Substitutions in a minibinder against a Myxococcales carrier domain

The target was a carrier domain-containing protein from a Myxococcales bacterium.

Target sequence: MNHTAEHIERLLLKEIADVCPELSASELRVDASLTADLGLDSLCLTSLFSMIKREIGAIELSSWFIRASNSGIDTIASLAEHLACAAQRRAA

Starting binder sequence: SRKELFRKQFSATKRLLKKLFKEKRPSQIIDAFLLLFVFYKPAMKLAEGDEEEQEEIEEEFNKVFKKYAREVEKEVKDDDELAEEFRALIEQ

Predicted complex (target, then binder):
């Protein structure tokens, strides 16, 4: 179980580029809000969540996403850190 | 535009939720239901100070939440992990 935040960031970037091909590489910044800056719609977001559950196994998305989107910190970097932390909690 | 952003994303989420119920995909149903909160909370925060706008957002959210919460519960109750995820979500 070697899910570091850096590895997870790469997975998230790849998936977002795949499900939202209209986003340019310069728009895909890890500090951009998924909802407010990148403007991912529901279809893109549920595809992203499905990949997260399939590839990473972390399922504790709800409380994080609600808090992060409310505060504007629902970014790729923040999500990757949350998922890495959640994965370590399960392994312990 | 806060109202327009909310209505667009909320309508898309409702359509996705209906589709996912027809396809019987419980994990994705929870994810779509999560997105109702993801769009609702920031919309309420951005509408702070405008009571009429906040009331419209809250009324629409509550209507959809009441309509689908029981159906989501039914779809996930046979999977302990999904049922716990749903319970954590609605306690937000």
């Amino acid at each position: 179980m070697n899910h570091t935040a850096e590895h997870i960031e790469r997975l998230l970037l790849k998936e977002i580029a795949d499900v939202c091909p209209e986003l340019s590489a310069s728009e895909l910044r890890v500090d951009a809000s998924l909802t407010a800056d990148l403007g991912l719609d529901s279809l893109c977001l549920t595809s992203l969540f499905s990949m997260i559950k399939r590839e990473i196994g972390a399922i504790e998305l709800s409380s994080w996403f609600i808090r992060a989107s409310n505060s504007g910190i629902d970014t790729i970097a923040s999500l990757a850190e949350h998922l890495a932390c959640a994965a370590q909690r399960r392994a312990a | 535009s806060r109202k327009e952003l909310f209505r667009k994303q909320f309508s898309a989420t409702k359509r996705l939720l209906k589709k996912l119920f027809k396809e019987k995909r419980p994990s994705q149903i929870i994810d779509a239901f999560l997105l109702l909160f993801v769009f609702y909370k920031p919309a309420m925060k951005l509408a702070e100070g405008d009571e009429e706008e906040q009331e419209e957002i809250e009324e629409e959210f509550n209507k959809v939440f009441k309509k689908y919460a029981r159906e989501v519960e039914k779809e996930v109750k046979d999977d302990d992990e999904l049922a716990e995820e749903f319970r954590a979500l609605i306690e937000q």

All structures and binding effects described here were predicted by computation, and none was measured experimentally.

The first mutant had alanine in place of Val38, leucine in place of both Lys41 and Pro42, and tyrosine in place of Glu85. The first three original residues lay along target Phe65, Ile66, Ser69 and Asn70, while Glu85 paired with target Lys53. The mutant ranked far lower than the start and had no reliable pose. Shortening Val38 may have left a gap over target Phe65.

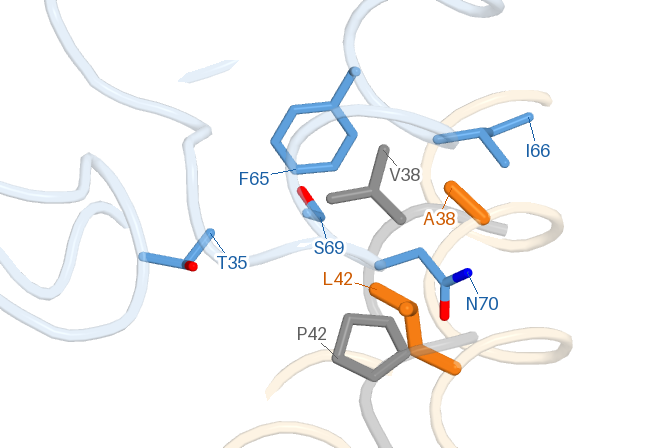
Ala38 and Leu42 near target Phe65 and Ser69, with old side chains gray, new ones orange and target residues blue. Throughout, dashed lines are the polar contacts of just the one model drawn; the description keeps to bonds found in a majority of the models.

Next, tyrosine replaced Leu16, tryptophan Asp31, serine Leu35 and isoleucine Phe39. The originals covered target Thr35, the stretch from Ser42 to Phe49, and Lys53. This was a much poorer predicted binder, with no dependable placement. Serine's hydroxyl may have been ill suited to target Leu45 and Phe49.

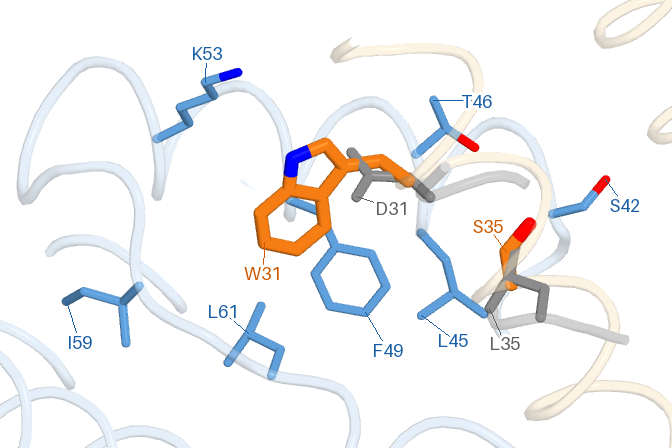
Trp31 and Ser35 with target Leu45, Phe49 and Lys53.

Isoleucine then stood in place of Leu34, glycine of Val38, arginine of Lys41 and glutamate of Pro42, positions that touched target Phe49 and the helix from Ser62 to Asn70. The combination was predicted to be very harmful. No trustworthy pose emerged; glycine, lacking a side chain, plausibly cost both packing and helix stability.

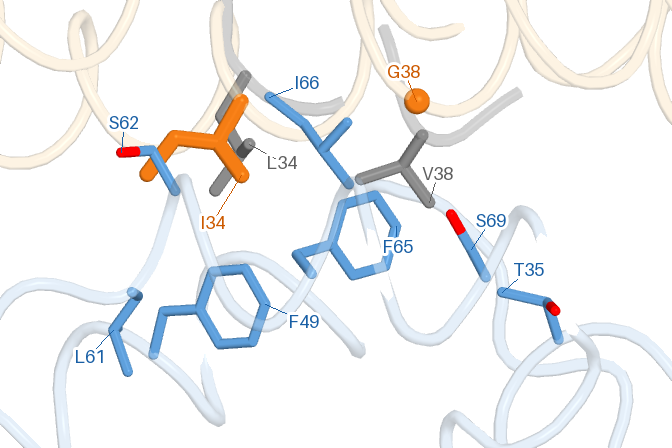
Ile34 and Gly38 with target Phe49, Phe65 and Ile66.

Another mutant put isoleucine in place of Leu16, valine of Leu34, arginine of Phe37 and glutamine of Leu89. Leu16 had rested on target Ser42, Leu43 and Thr46, and the others on target Phe49, Ser62 and Ile66. It was far inferior by the score and could not be placed reliably, perhaps because nonpolar contacts had been shortened or made polar.

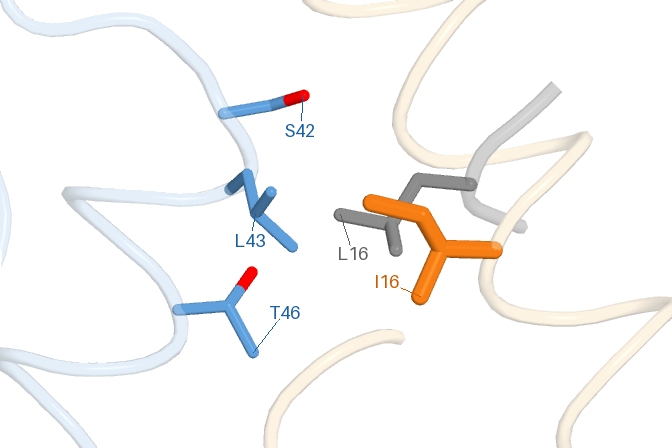
Ile16 with target Ser42, Leu43 and Thr46.

Glutamate was introduced in place of Asp31 and Pro42, arginine in place of Leu34, and aspartate in place of Glu81, which had no stable contact. Asp31 and Leu34 had shared target Phe49, and Pro42 had met target Ser69 and Asn70. The ranking fell steeply and the pose was uncertain. Arginine probably brought charge into a hydrophobic patch.

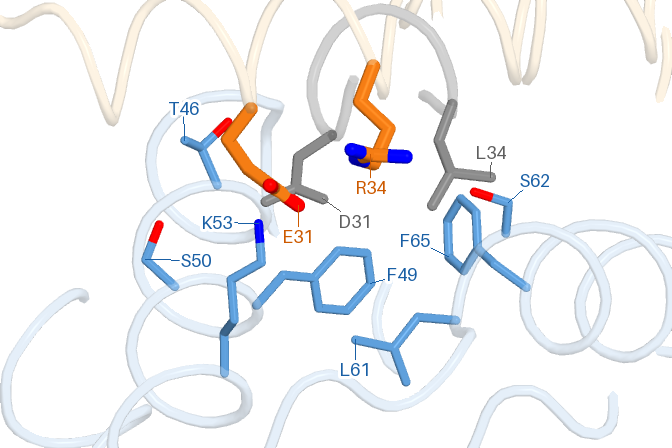
Glu31 and Arg34 with target Phe49, Lys53 and Phe65.

Isoleucine in place of Ala12 came with leucine for Phe37 and glutamate for both Pro42 and Lys45. Ala12 had grazed target Ser42, Phe37 had covered target Ile66, and the other two lay by target Asn70. The result was a poorer predicted binder. Ile12 reached target Asp41, but the other new residues held no lasting contact, suggesting a loosened grip on the target's Ile66 helix.

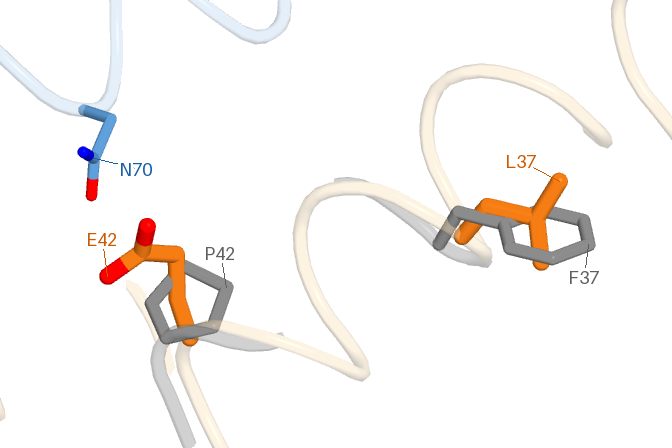
Glu42 and Leu37 with target Asn70, the old binder overlaid on the new pose.

Arginine in place of Phe39, which touched target Thr35, was paired with tyrosine in place of Glu85, the partner of target Lys53. The mutant ranked much lower and lacked a credible pose. Either the lost aromatic packing or the lost salt bridge could have been responsible.

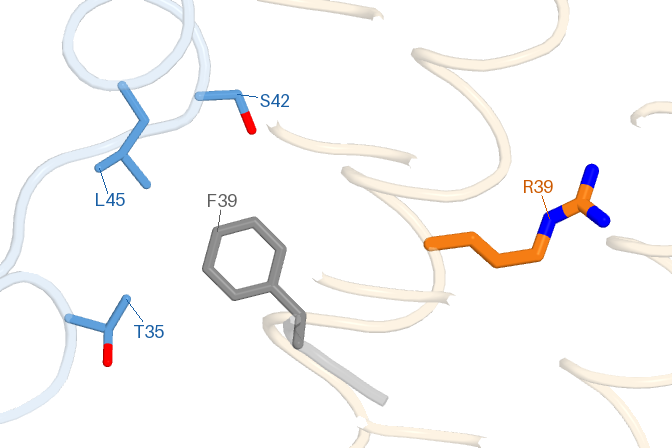
Arg39 with target Thr35, Ser42 and Leu45, the mutant overlaid on the earlier pose.

Methionine then replaced Leu34, serine both Leu35 and Leu89, and phenylalanine Lys45. The leucines had packed against target Leu45, Phe49, Ser62 and Ile66, among others, while Lys45 brushed target Asn70. These substitutions were predicted to do great harm and left the pose unresolved, possibly because the serines stripped away hydrophobic surface.

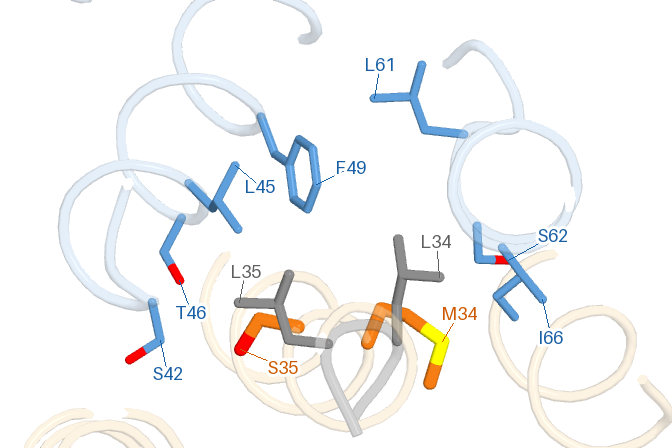
Ser35 and Met34 with target Leu45, Phe49 and Ile66.

The next mutant had valine in place of Phe37, leucine of Pro42, glutamate of Leu46 and aspartate of Glu81. Phe37 had touched target Ile66, and Pro42 target Ser69 and Asn70; the others made no stable contact. It was a better predicted binder and became the best design so far, with all four substitutions carried forward. Val37 kept target Ile66, and Leu42 lay between target Thr35 and Ser69. Replacing proline may have steadied the helix and extended its packing, although Leu42 had also appeared in the low-ranking first mutant.

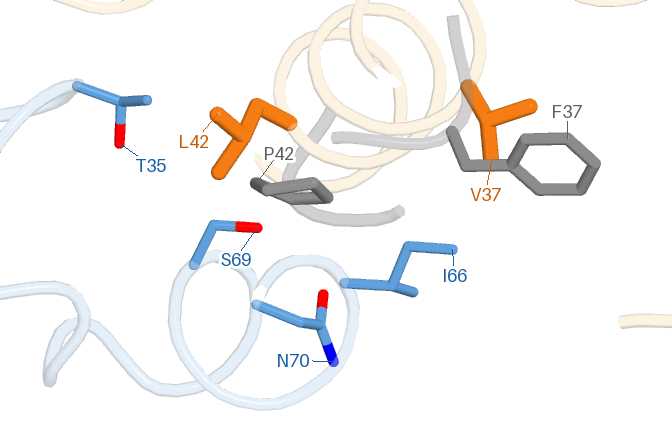
Leu42 and Val37 with target Thr35, Ile66 and Ser69.

On that background, arginine took the place of Leu5, which skimmed target Thr35, Ala36 and Gly39, and alanine that of Leu35, which packed against target Ser42, Leu45, Phe49 and Phe65. The pair was predicted to be helpful, and both were retained. Arg5 formed hydrogen bonds to the backbone of target Thr35 and Ala36, whereas Ala35 made only glancing contact. The new bonds may have outweighed the lost packing.

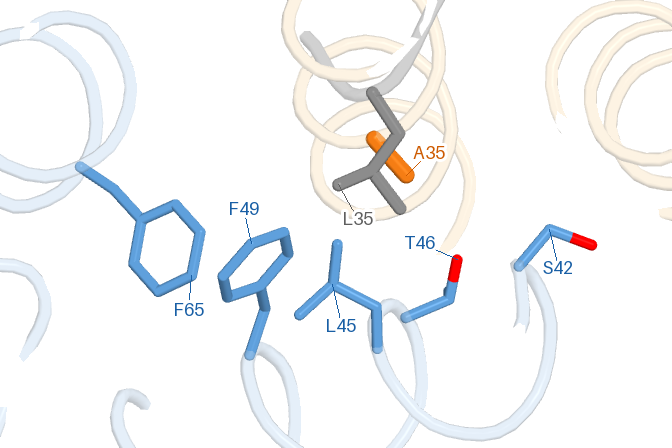
Ala35 with target Leu45, Phe49 and Phe65.

Leucine then returned in place of the lightly touching Ala35, along with alanine for Lys3, lysine for Glu73 and tyrosine for Phe86, none of which had engaged the target. This mutant ranked higher and became the best design so far. Leu35 again covered target Ser42, Leu45, Phe49 and Phe65. Refilling that largely hydrophobic hollow was the likeliest explanation, though it was not tested alone.

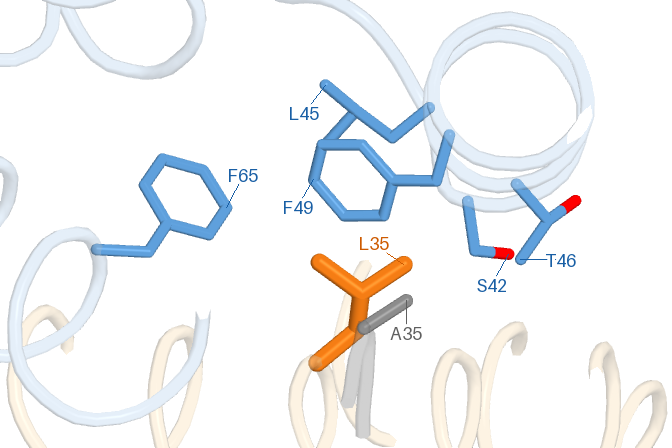
Leu35 with target Leu45, Phe49 and Phe65.

From this design, arginine replaced Gln9 and Lys45, isoleucine Val38, and glycine Leu89. Gln9 and Lys45 had bonded to the backbone of target Leu40 and Asn70, respectively; Val38 had packed on target Phe65 and Ile66, and Leu89 on target Ser62. The mutant was greatly inferior by the score. Ile38 and Arg45 kept their partners and Arg9 shifted to target Gly39, but Gly89 lost contact and Glu85 lost its bonds to the backbone of target Leu61 and Ser62. The binder's last helix had apparently loosened.

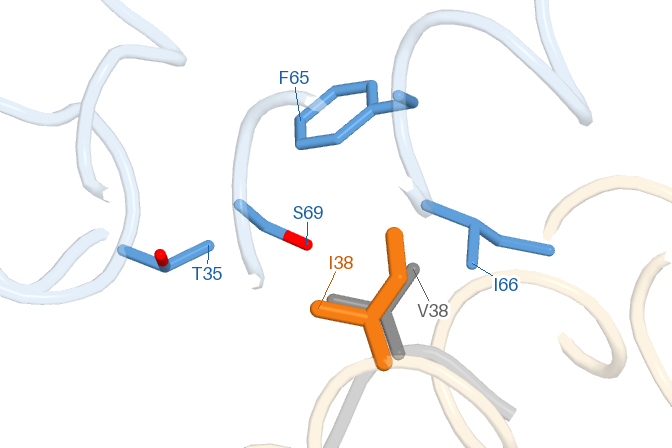
Ile38 with target Phe65 and Ile66.

Histidine in place of Asp31 accompanied phenylalanine for Leu35 and Leu82 and alanine for Glu85. Asp31 had paired with target Lys53, which Leu82 grazed; Leu35 had filled the hollow; and Glu85 had bonded to target Leu61 and Ser62. A much poorer predicted binder resulted. Phe35 kept the hollow's contacts, but the salt bridge vanished and Ala85 merely rested on target Ile66. Losing the hydrogen bonds of Glu85 was a plausible cause.

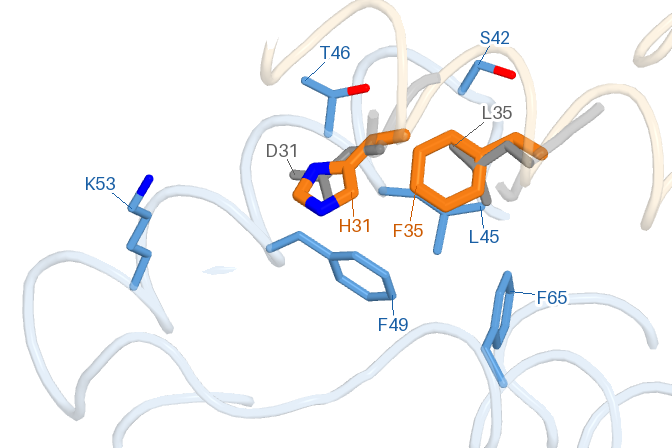
Phe35 and His31 with target Leu45, Phe49 and Lys53.

Aspartate then replaced Ala12, methionine Leu16, lysine Leu35 and valine Glu84. Ala12 and Leu16 had lain by target Ser42, Leu35 in the hollow, and Glu84 loosely by target Glu60. This ranked far lower, without a convincing pose. Burying lysine's charge among target Leu45, Phe49 and Phe65 was probably costly.

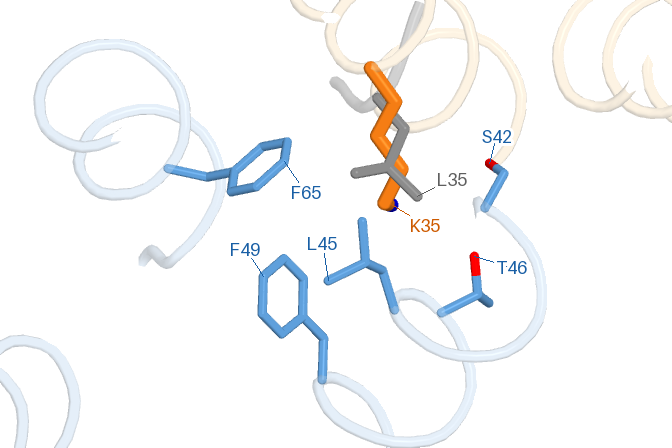
Lys35 with target Leu45, Phe49 and Phe65.

Tyrosine in place of Phe10, which had no stable contact, was combined with glycine in place of Ala12, which grazed target Ser42. The pair was predicted to be harmful. Contacts at both positions were unchanged and offered no explanation, though glycine may have weakened the first helix.

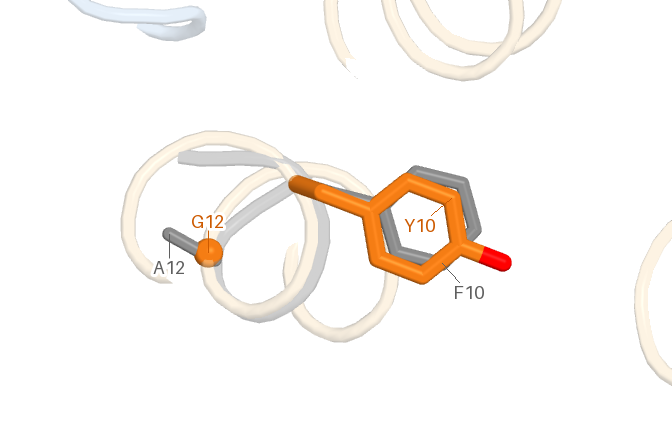
Gly12 and Tyr10, with no target residue near enough to be drawn.

A further mutant had tyrosine in place of Thr13, glycine of Asp31, glutamate of Leu82 and methionine of Gln92. Thr13 had touched target Ser42, Asp31 target Phe49 and Lys53, and Gln92 target Ile66, while Leu82 brushed target Lys53. It was far inferior by the score, and its placement was unreliable. Tyr13 may have crowded the interface, or Gly31 uncovered target Phe49.

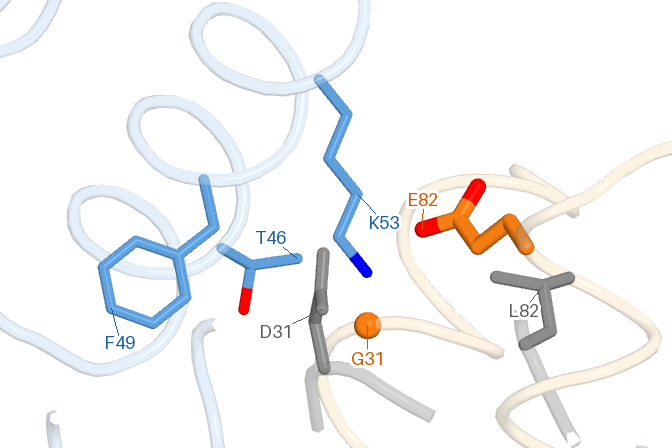
Gly31 and Glu82 with target Thr46, Phe49 and Lys53.

Tyrosine next replaced Arg5 and Gln9, which bonded to the backbone of target Ala36 and Leu40. Isoleucine replaced Leu82, near target Lys53, and aspartate replaced Glu85, bonded to target Leu61 and Ser62. The mutant ranked much lower. Both tyrosines preserved the backbone bonds, but Asp85 only touched target Glu60. Aspartate seemed too short to keep glutamate's hydrogen bonds, while still lying beside an acidic residue.

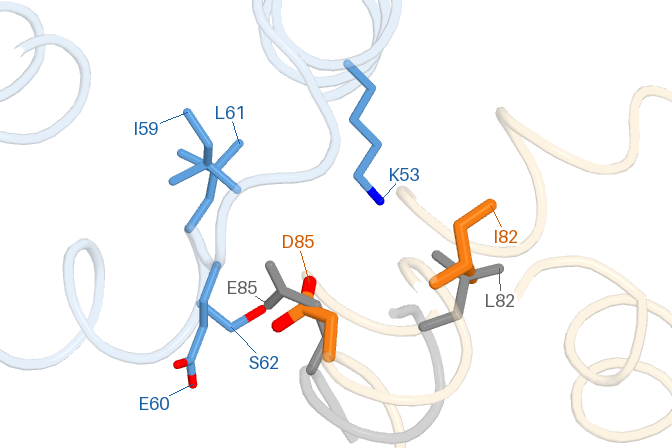
Asp85 and Ile82 with target Glu60, Leu61 and Ser62.

Valine in place of Arg5 and Asp31 came with tyrosine for Ser27 and phenylalanine for Gln92. Arg5 had bonded to target Ala36, Ser27 and Asp31 had held target Lys53, and Gln92 had touched target Ile66. The set was predicted to be harmless, ranking about level, and was not adopted. Val5 lost contact and Phe92 kept its partner, while Tyr27 and Val31 both packed against target Phe49. Added nonpolar contact may have offset the lost polar bonds.

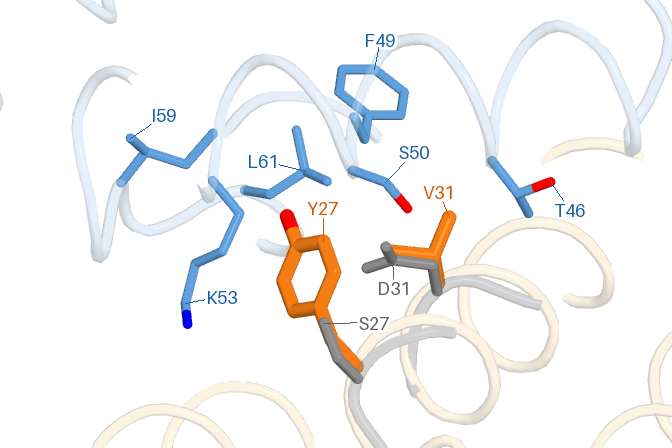
Tyr27 and Val31 with target Thr46, Phe49 and Lys53.

The best design overall was therefore the mutant that restored Leu35. It differed from the start by Ala3, Arg5, Val37, Leu42, Glu46, Lys73, Asp81 and Tyr86, ranked far higher, and had a confidently predicted interface.

Final binder sequence: SRAERFRKQFSATKRLLKKLFKEKRPSQIIDAFLLLVVFYKLAMKEAEGDEEEQEEIEEEFNKVFKKYAREVKKEVKDDDDLAEEYRALIEQ

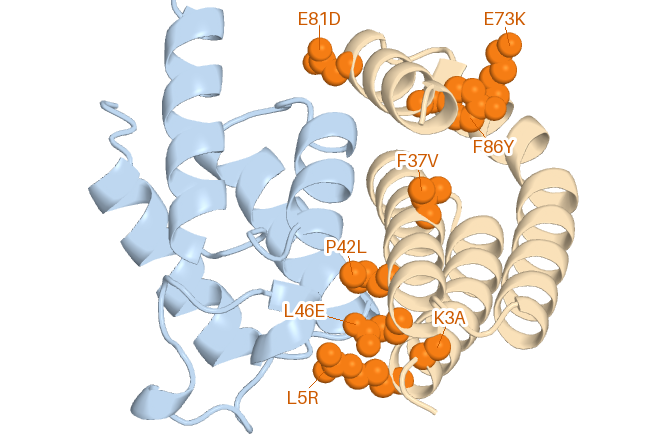
The final complex, with the target pale blue, the binder pale orange and the substituted side chains as orange spheres.

The predictions favored a nonpolar ridge on the binder's second helix: Leu35 against target Leu45, Phe49 and Phe65, Leu34 and Val38 over target Phe65 and Ile66, and Leu42 between target Thr35 and Ser69. Around it, they favored Leu16 on target Leu43, Leu89 on target Ser62, and a glutamate at binder position 85, long enough to bond to target Leu61 and Ser62. The polar contacts of Arg5 with target Ala36, and of Ser27 and Asp31 with target Lys53, appeared more exchangeable when packing was added. Although every mutant combined several substitutions, the pattern argued against charged residues or serine on the ridge, glycine in the contacting helices, and shortening or removing the acidic side chain of Glu85.